The target is a DUF397 domain-containing protein from Amycolatopsis, and the sequence used here may be a single domain of it.

Target sequence: MTTSPPRFADHEFRKAARSEPKQNCVRVARRDGWVEVRDDKLQGRPEYATRALRLTEADFDDYQMAVREGRQQVGHSLETVRRDSDGMYVFRHRDVPSIELEFTFDEVNAFLDGVVKGEFDLSAYAAA

Starting binder, a 72-residue minibinder: QLSRKERLEQRAELLEERIKEKAKGKGKSGKDDEDYIYALFLYNAARYALENDDLDKASRIMRRAASYLQNQ

This is the structural model for those sequences.
């Protein structure tokens, strides 16, 4: 694993198959021990690349296993919380809390469906 | 007549709708934000168990999710 994240090309980002082609969604790229998470709603804005979450593949896979096993989150690198004021779901990195991605229930639900189906597993990126 | 797996899949669909309905309305404020996320994780863990044909596990997880939503 490299000590810094690679620069991901746009075509390396995947979304859940459950997301409609026109829907905004959680985008995930992974390679070389790193994962980057982006928000489709920010495409065409500077924030698309700068307001992105970067974490190790190990930390991302820990999150995926927590979802699959129904575990309560233990303050790991990637966290998902529901913001009570507006009901938005917030993804954030524990070590860089100034960067938050905001998603609707439907966007998160589609992403989690992809997690359950293995669509963001390393093998899914190799098969692409 | 539905198989056990098909009945559990229908239960999961109803659970998803219940979570979605609760996410639209005002929930309890403060520390209870974890309850919405945990219920959603439990729902997805049940779906994962169903895809792996572990029906007993799926049933247990869905029961826990329903109980968690009731205790809001």
């Amino acid at each position: 694993m490299t000590t810094s994240p690679p620069r991901f090309a746009d075509h390396e980002f995947r979304k859940a198959a459950r997301s409609e082609p026109k829907q905004n969604c959680v985008r995930v790229a992974r390679r070389d021990g790193w994962v980057e998470v982006r928000d489709d709603k920010l495409q065409g804005r500077p924030e698309y690349a700068t307001r992105a979450l970067r974490l190790t593949e190990a930390d991302f896979d820990d999150y995926q296993m927590a979802v699959r096993e129904g575990r309560q989150q233990v303050g790991h690198s990637l966290e998902t919380v529901r913001r009570d004021s507006d009901g938005m779901y917030v993804f954030r990195h524990r070590d860089v809390p100034s960067i938050e991605l905001e998603f609707t229930f439907d966007e998160v639900n589609a992403f989690l469906d992809g997690v359950v189906k293995g669509e963001f597993d390393l093998s899914a990126y190799a098969a692409a | 007549q539905l198989s056990r797996k098909e009945r559990l899949e229908q239960r999961a669909e109803l659970l998803e709708e219940r979570i979605k309905e609760k996410a639209k309305g005002k929930g309890k404020s403060g520390k209870d934000d974890e309850d919405y996320i945990y219920a959603l994780f439990l729902y997805n863990a049940a779906r994962y168990a169903l895809e792996n044909d572990d029906l007993d596990k799926a049933s247990r997880i869905m029961r826990r999710a329903a109980s968690y939503l009731q205790n809001q």

The site spans helical stretches of the target carrying Y63 to E69 and F105 to K117, strands carrying T80, R82 and Y89, and loops carrying R18, G70 to Q72 and D84 to D86. The binder meets it mainly with its first two helices. All structures and outcomes here are model predictions, so experiments might show something different. Each round makes one mutation in the parent, the best binder so far.

Will F41→L, in the binder's second helix, let it engage the target more strongly?

Result: No, it is predicted to bind far less strongly. The phenylalanine rests against target Y63, A66, V67 and Q73, whereas leucine reaches only V67. Binder I37 and Y38 also lose some packing. Leucine is hydrophobic too, but seems too small to cover this patch.

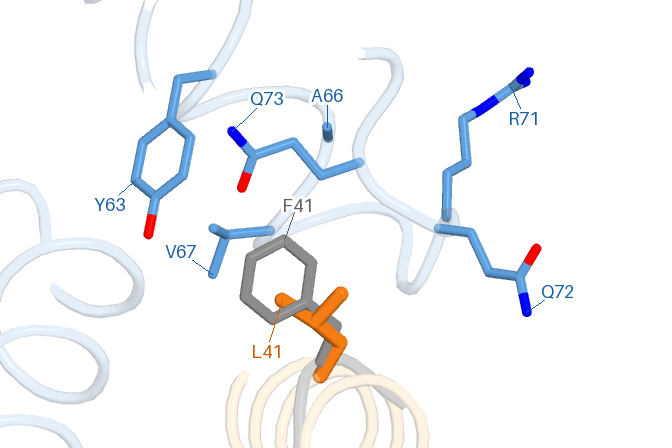
F41→L near target Y63, A66, V67 and Q73, with the old side chain gray, the new one orange and target residues blue. Each close-up shows one of several predicted models, with close polar atoms joined by dashes; only those that persist from model to model count as bonds in the text.

What does A23→Y, in the binder's first helix, do to affinity?

Result: It leaves predicted affinity about where it was. The backbone hydrogen bond to target R82 survives, but the alanine's contact with target F105 goes. Binder I19 also leaves F105, while binder Y36 picks up F105 and target Y89. The gains and losses may cancel, and the parent stays.

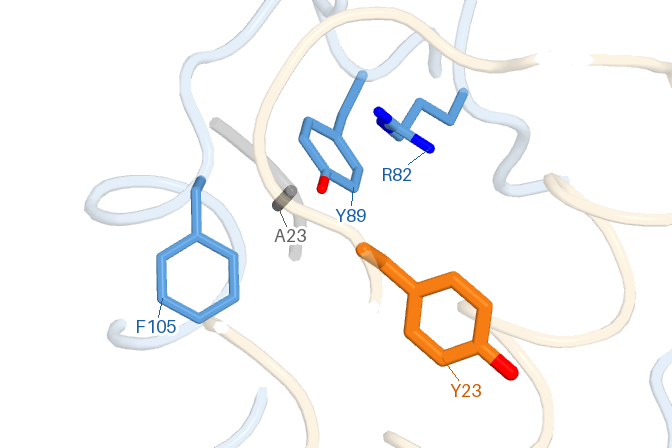
A23→Y with target R82, Y89 and F105.

Suppose L42→M is swapped into the second helix. Would that be an upgrade?

Result: No, the prediction is more of a wash. Leucine and methionine both lie against target G70. They are nonpolar and similar in size, so one plausibly does the other's job. The parent keeps leucine.

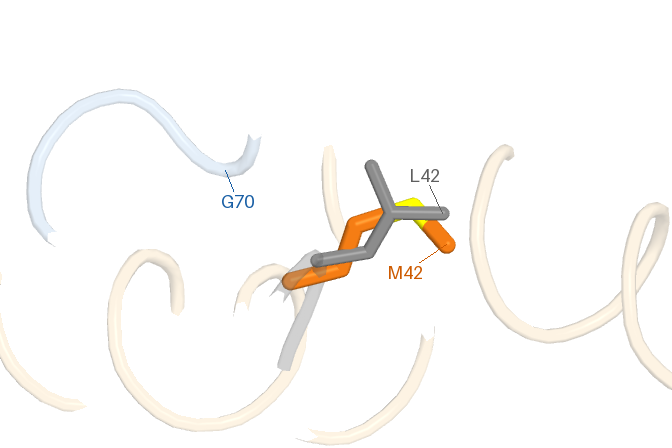
L42→M beside target G70.

Would D33→F, in the second helix, strengthen the binder's grip?

Result: No, it weakens the modelled grip. The aspartate lies against target R82, close to the like charge of target D84. Phenylalanine removes that repulsion and touches both, but binder Y36 loses its contact with R82. A bulky nonpolar ring is probably a poor partner for these charged side chains.

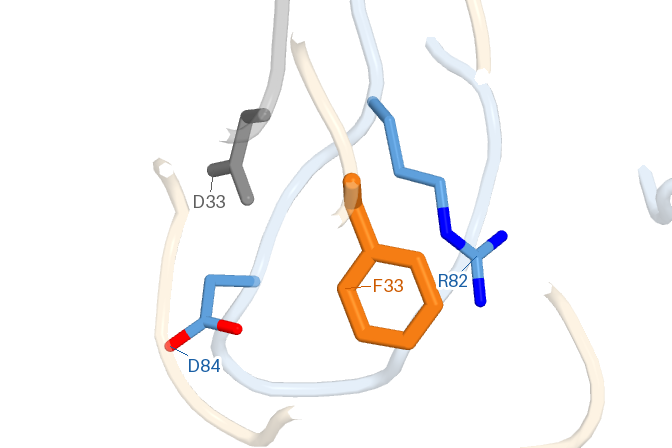
D33→F with target R82 and D84, the old binder laid onto the new pose.

Would R47→W, farther along that helix, be a gain or a loss?

Result: A predicted loss. The arginine forms a salt bridge with target D113 and leans on target V116, although the positive R18 and K117 of the target are nearby. Tryptophan finds no lasting contact. The salt bridge appears to be worth more than relief from those like charges.

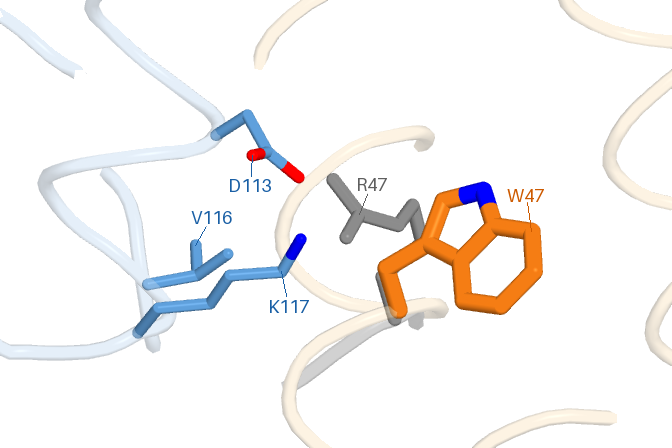
R47→W with target D113, V116 and K117.

Will E34→S, in the second helix, make the binder engage more strongly?

Result: No, less strongly, according to the model. The glutamate only grazes target Q72 and Q73, and serine has no stable partner. Elsewhere, the backbone of binder G25 loses its hydrogen bond to target R82. The slight contacts at position 34 do not themselves explain the decline.

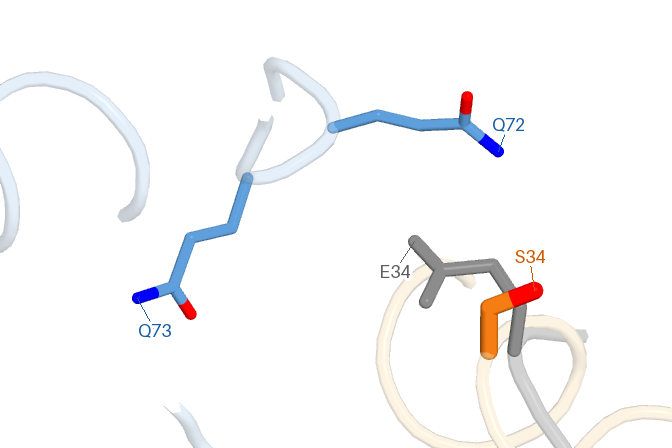
E34→S near target Q72 and Q73.

What does L42→F do to affinity for the target?

Result: It sharply reduces predicted affinity. Phenylalanine still meets target G70, but binder I37, Y38 and F41 come away from target V81, R71 and A66 respectively. Since flexible methionine is tolerated here, the likely trouble is a broad, rigid ring that keeps its neighbours from settling.

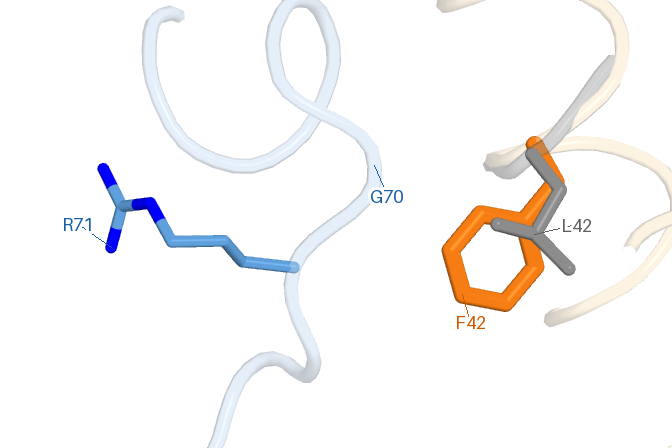
L42→F with target G70 and R71.

Suppose the mutation is R47→M. Would binding get an upgrade?

Result: No, a predicted downgrade. Methionine is long and flexible like arginine, but cannot form the salt bridge with target D113 and holds no steady contact. Binder E16 also loses its salt bridge with target R18. Shape without charge seems insufficient here.

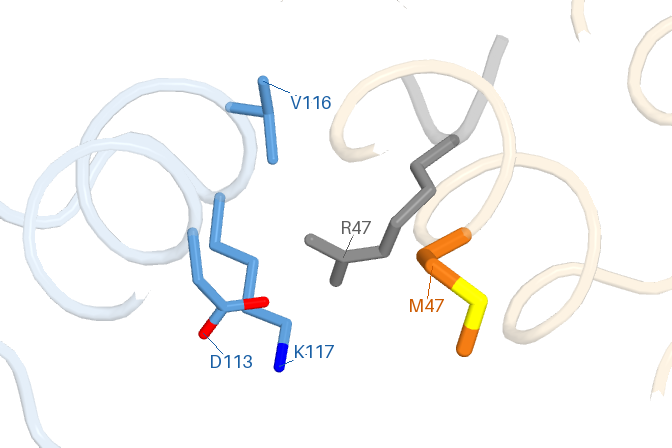
R47→M with target D113, V116 and K117.

Would R47→F strengthen how the binder grips the target?

Result: No, the computed grip is far weaker. The ring merely brushes target D113 and K117, and the arginine's salt bridge and contact with target V116 are gone. Binder N44 gains hydrogen bonds to target N109 and the D113 backbone, apparently without compensating. Each uncharged replacement does worse, which points to the charge pair with D113, though the contacts do not clearly show why phenylalanine costs the most.

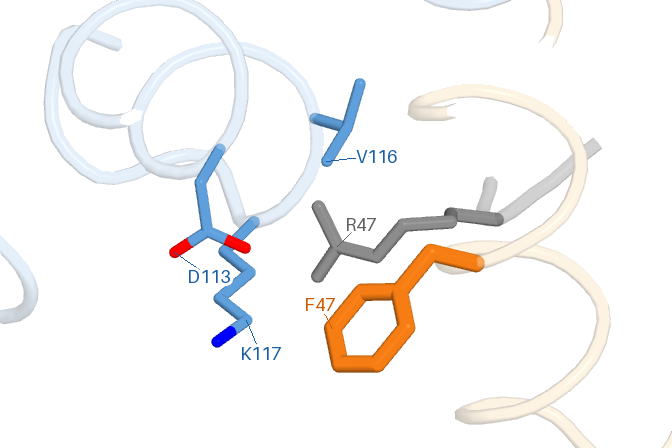
R47→F with target D113, V116 and K117.

Would A23→P be a gain or a loss for binding?

Result: Neither one, in the prediction. Proline rests against target R82, giving up the alanine's backbone hydrogen bond to it and its contact with target F105. Binder G25 loses its bond to R82 as well, while binder Y38 gains one to the target G70 backbone. Such trades may balance out. The parent is still the starting binder.

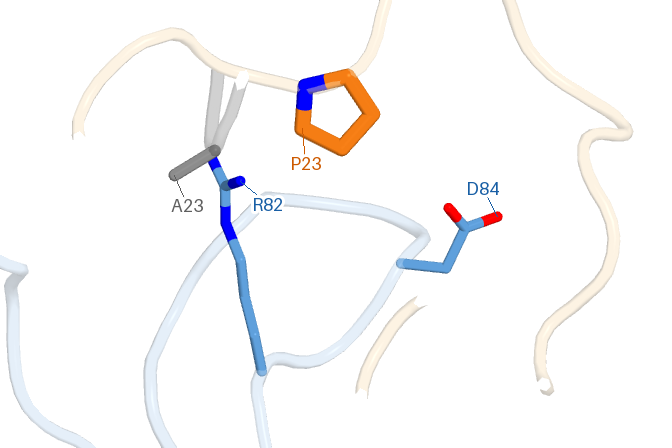
A23→P with target R82 and D84, the old binder laid onto the new pose.

Will Y36→I, in the second helix, let the binder engage the target more strongly?

Result: Yes, it is predicted to bind more strongly. Both side chains lie against target R82, so the visible differences are elsewhere. Binder Y38 now touches target G70 and hydrogen-bonds to its backbone, and binder F41 trades target A66 for L112. The more compact isoleucine may let the helix sit better, although similar shifts occur in rounds that bring no benefit. This design becomes the parent.

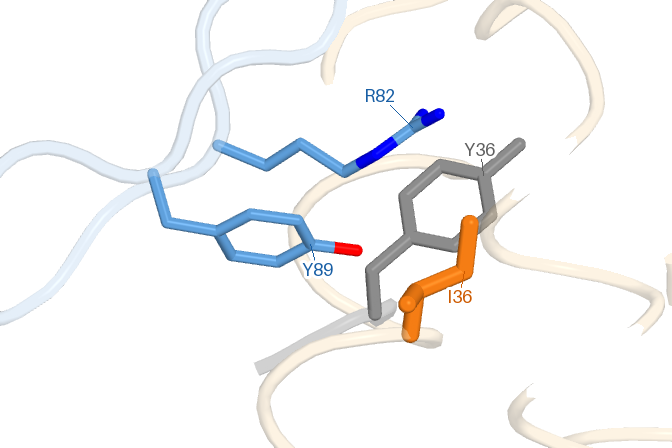
Y36→I with target R82 and Y89.

What does K20→I, in the first helix, do to affinity?

Result: It greatly reduces modelled affinity. The lysine lies against target F105, while isoleucine only skims target R18 and N109. Hydrogen bonds also vanish from binder E16 to target N109, and from the backbones of binder A23 and G25 to target R82. Lysine's long hydrocarbon stem probably helps seat this helix in a way that a shorter, branched side chain cannot.

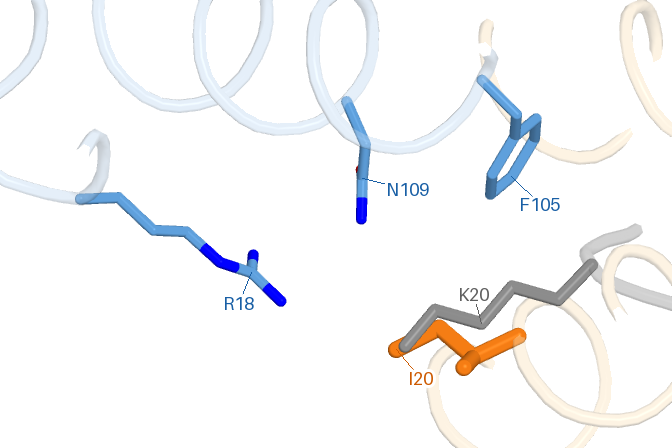
K20→I with target R18, F105 and N109.

Suppose A23→S is swapped in. Would that be an upgrade for binding?

Result: Yes, a predicted upgrade. Serine keeps the alanine's backbone hydrogen bond to target R82 and its contact with target F105, and it also touches and hydrogen-bonds to target Y89. Binder L40 now reaches Y89 too. Tyrosine and proline each gave up F105 for no net gain on the earlier parent, so the advantage seems to be a hydroxyl added with little extra bulk. The new parent carries I36 and S23.

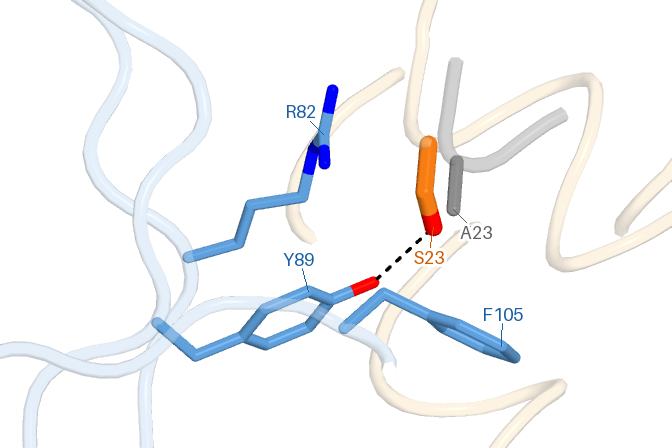
A23→S with target R82, Y89 and F105.

Would I61→F, in the binder's third helix, strengthen the grip?

Result: No, predicted binding stays roughly where it was. The isoleucine has no stable contact with the target, and phenylalanine reaches target E69. A ring against a charged side chain at the rim of the site probably contributes little, and the mutation is not kept.

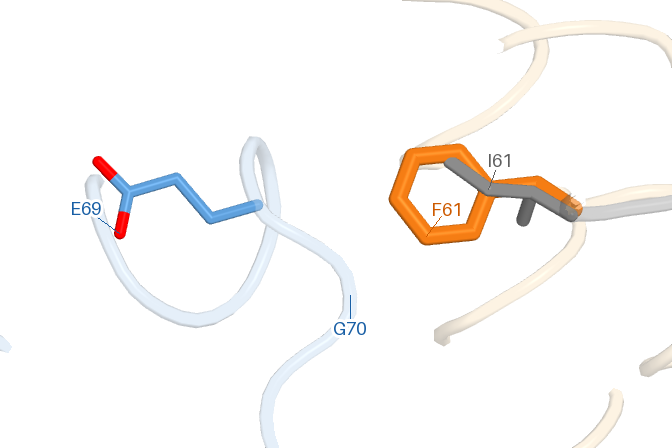
I61→F near target E69 and G70.

Would E16→Q, in the first helix, be a gain or a loss?

Result: Neither, as modelled. Glutamine keeps the hydrogen bond to target N109 but, having no charge, gives up the salt bridge with target R18. That salt bridge therefore looks dispensable, though packing changes along the binder's second helix blur the comparison. The parent keeps glutamate.

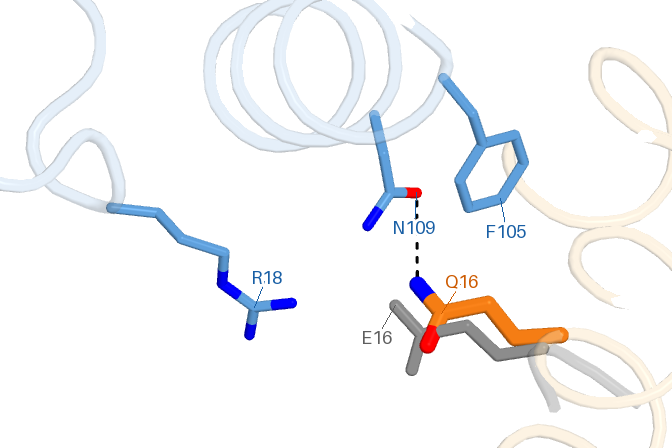
E16→Q with target R18, F105 and N109.

Will D33→N let the binder engage the target more strongly?

Result: Yes, stronger binding is predicted. In this parent the aspartate forms a salt bridge with target R82 but still sits near the negative target D84. Asparagine stays against R82 and hydrogen-bonds to both, and K26 in the binder's loop gains contact with target D86. Phenylalanine also removed the charge and did worse, so the benefit probably comes from pairing neutrality with an amide that both donates and accepts hydrogen bonds. N33 joins I36 and S23 in the parent.

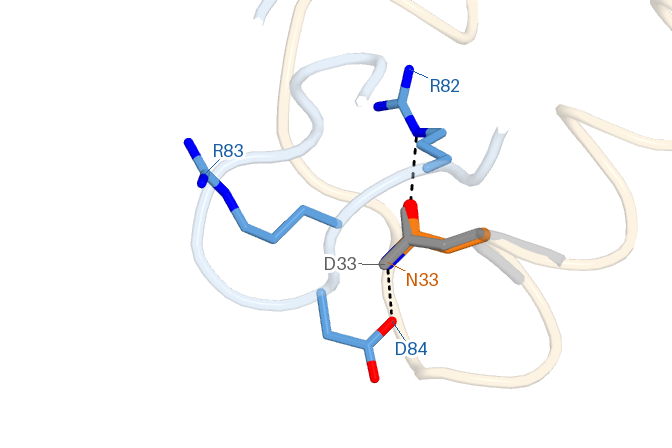
D33→N with target R82, R83 and D84.

What does I36→Y, restoring the starting residue, do to affinity?

Result: It reduces predicted affinity. The isoleucine rests on target R82, but in this setting tyrosine makes no lasting target contact, and binder S23 slips off target F105. Isoleucine comes out ahead in both backgrounds, which suggests that a compact side chain fits here better than a large ring. It stays.

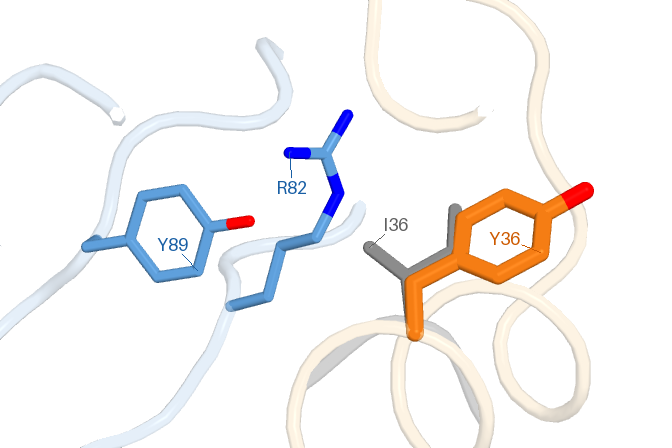
I36→Y with target R82 and Y89.

Suppose Y38→F is made in the second helix. Would that be an upgrade?

Result: No, the model makes it more of a wash. The ring stays against target Q72, while the hydrogen bond to the target G70 backbone goes with the hydroxyl. Binder N44 gains a hydrogen bond to target N109. Either the hydroxyl matters little or the new bond offsets it, and the parent keeps tyrosine.

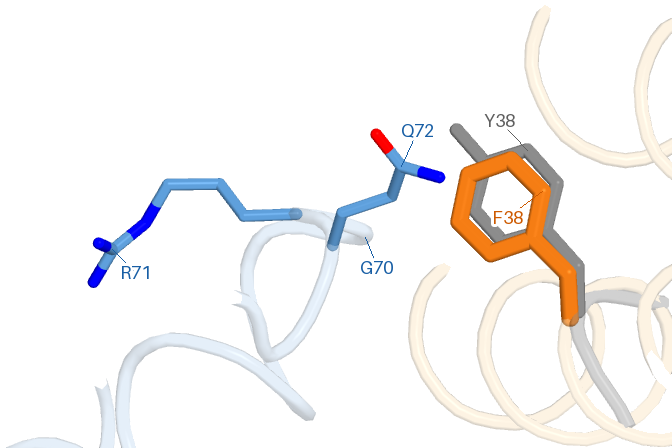
Y38→F with target G70, R71 and Q72.

The best design overall carries Y36→I, A23→S and D33→N. It is predicted to bind far better than the starting binder, and its modelled interface is a confident one.

Final sequence: QLSRKERLEQRAELLEERIKEKSKGKGKSGKDNEDIIYALFLYNAARYALENDDLDKASRIMRRAASYLQNQ

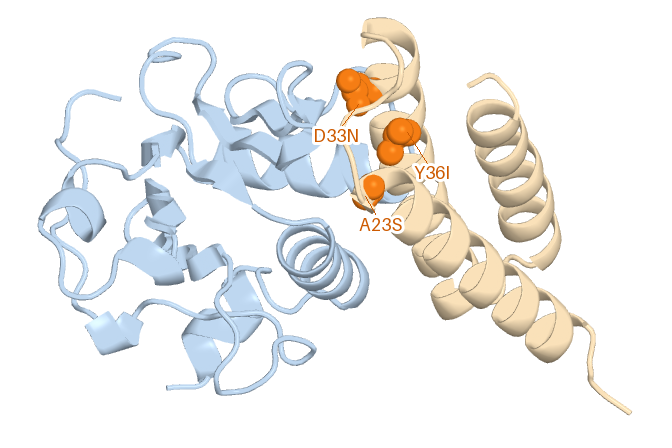
The final complex, with the target pale blue, the binder pale orange and the side chains that differ from the start shown as orange spheres.

The predictions favor a hydrophobic centre on the binder's second helix. Binder I37, L40 and F41 together cover target V67, T80, Y89 and L112, and position 41 does much better with an aromatic ring than with leucine. Beside them, position 42 takes leucine or methionine against target G70, and position 38 takes either tyrosine or phenylalanine against target Q72.

Around target R82, where all the retained mutations lie, the predictions favor modest size and well-matched polarity: a small hydroxyl at binder position 23 for target Y89, a neutral amide at 33 for target R82 and D84, and a compact aliphatic side chain at 36. They also favor keeping the binder's long basic residues, K20 against target F105 and D106, and R47 paired with target D113. Glutamate at binder position 34 is preferred to serine for reasons that remain unclear, while the charge at 16 appears optional.

The choices expected to weaken binding are leucine at binder position 41, nonpolar replacements for K20 or R47, and bulky rings at 33, 36 or 42. In these predictions, adding hydrophobic bulk brings no gain, while matching each side chain to the size and polarity of its target neighbours does.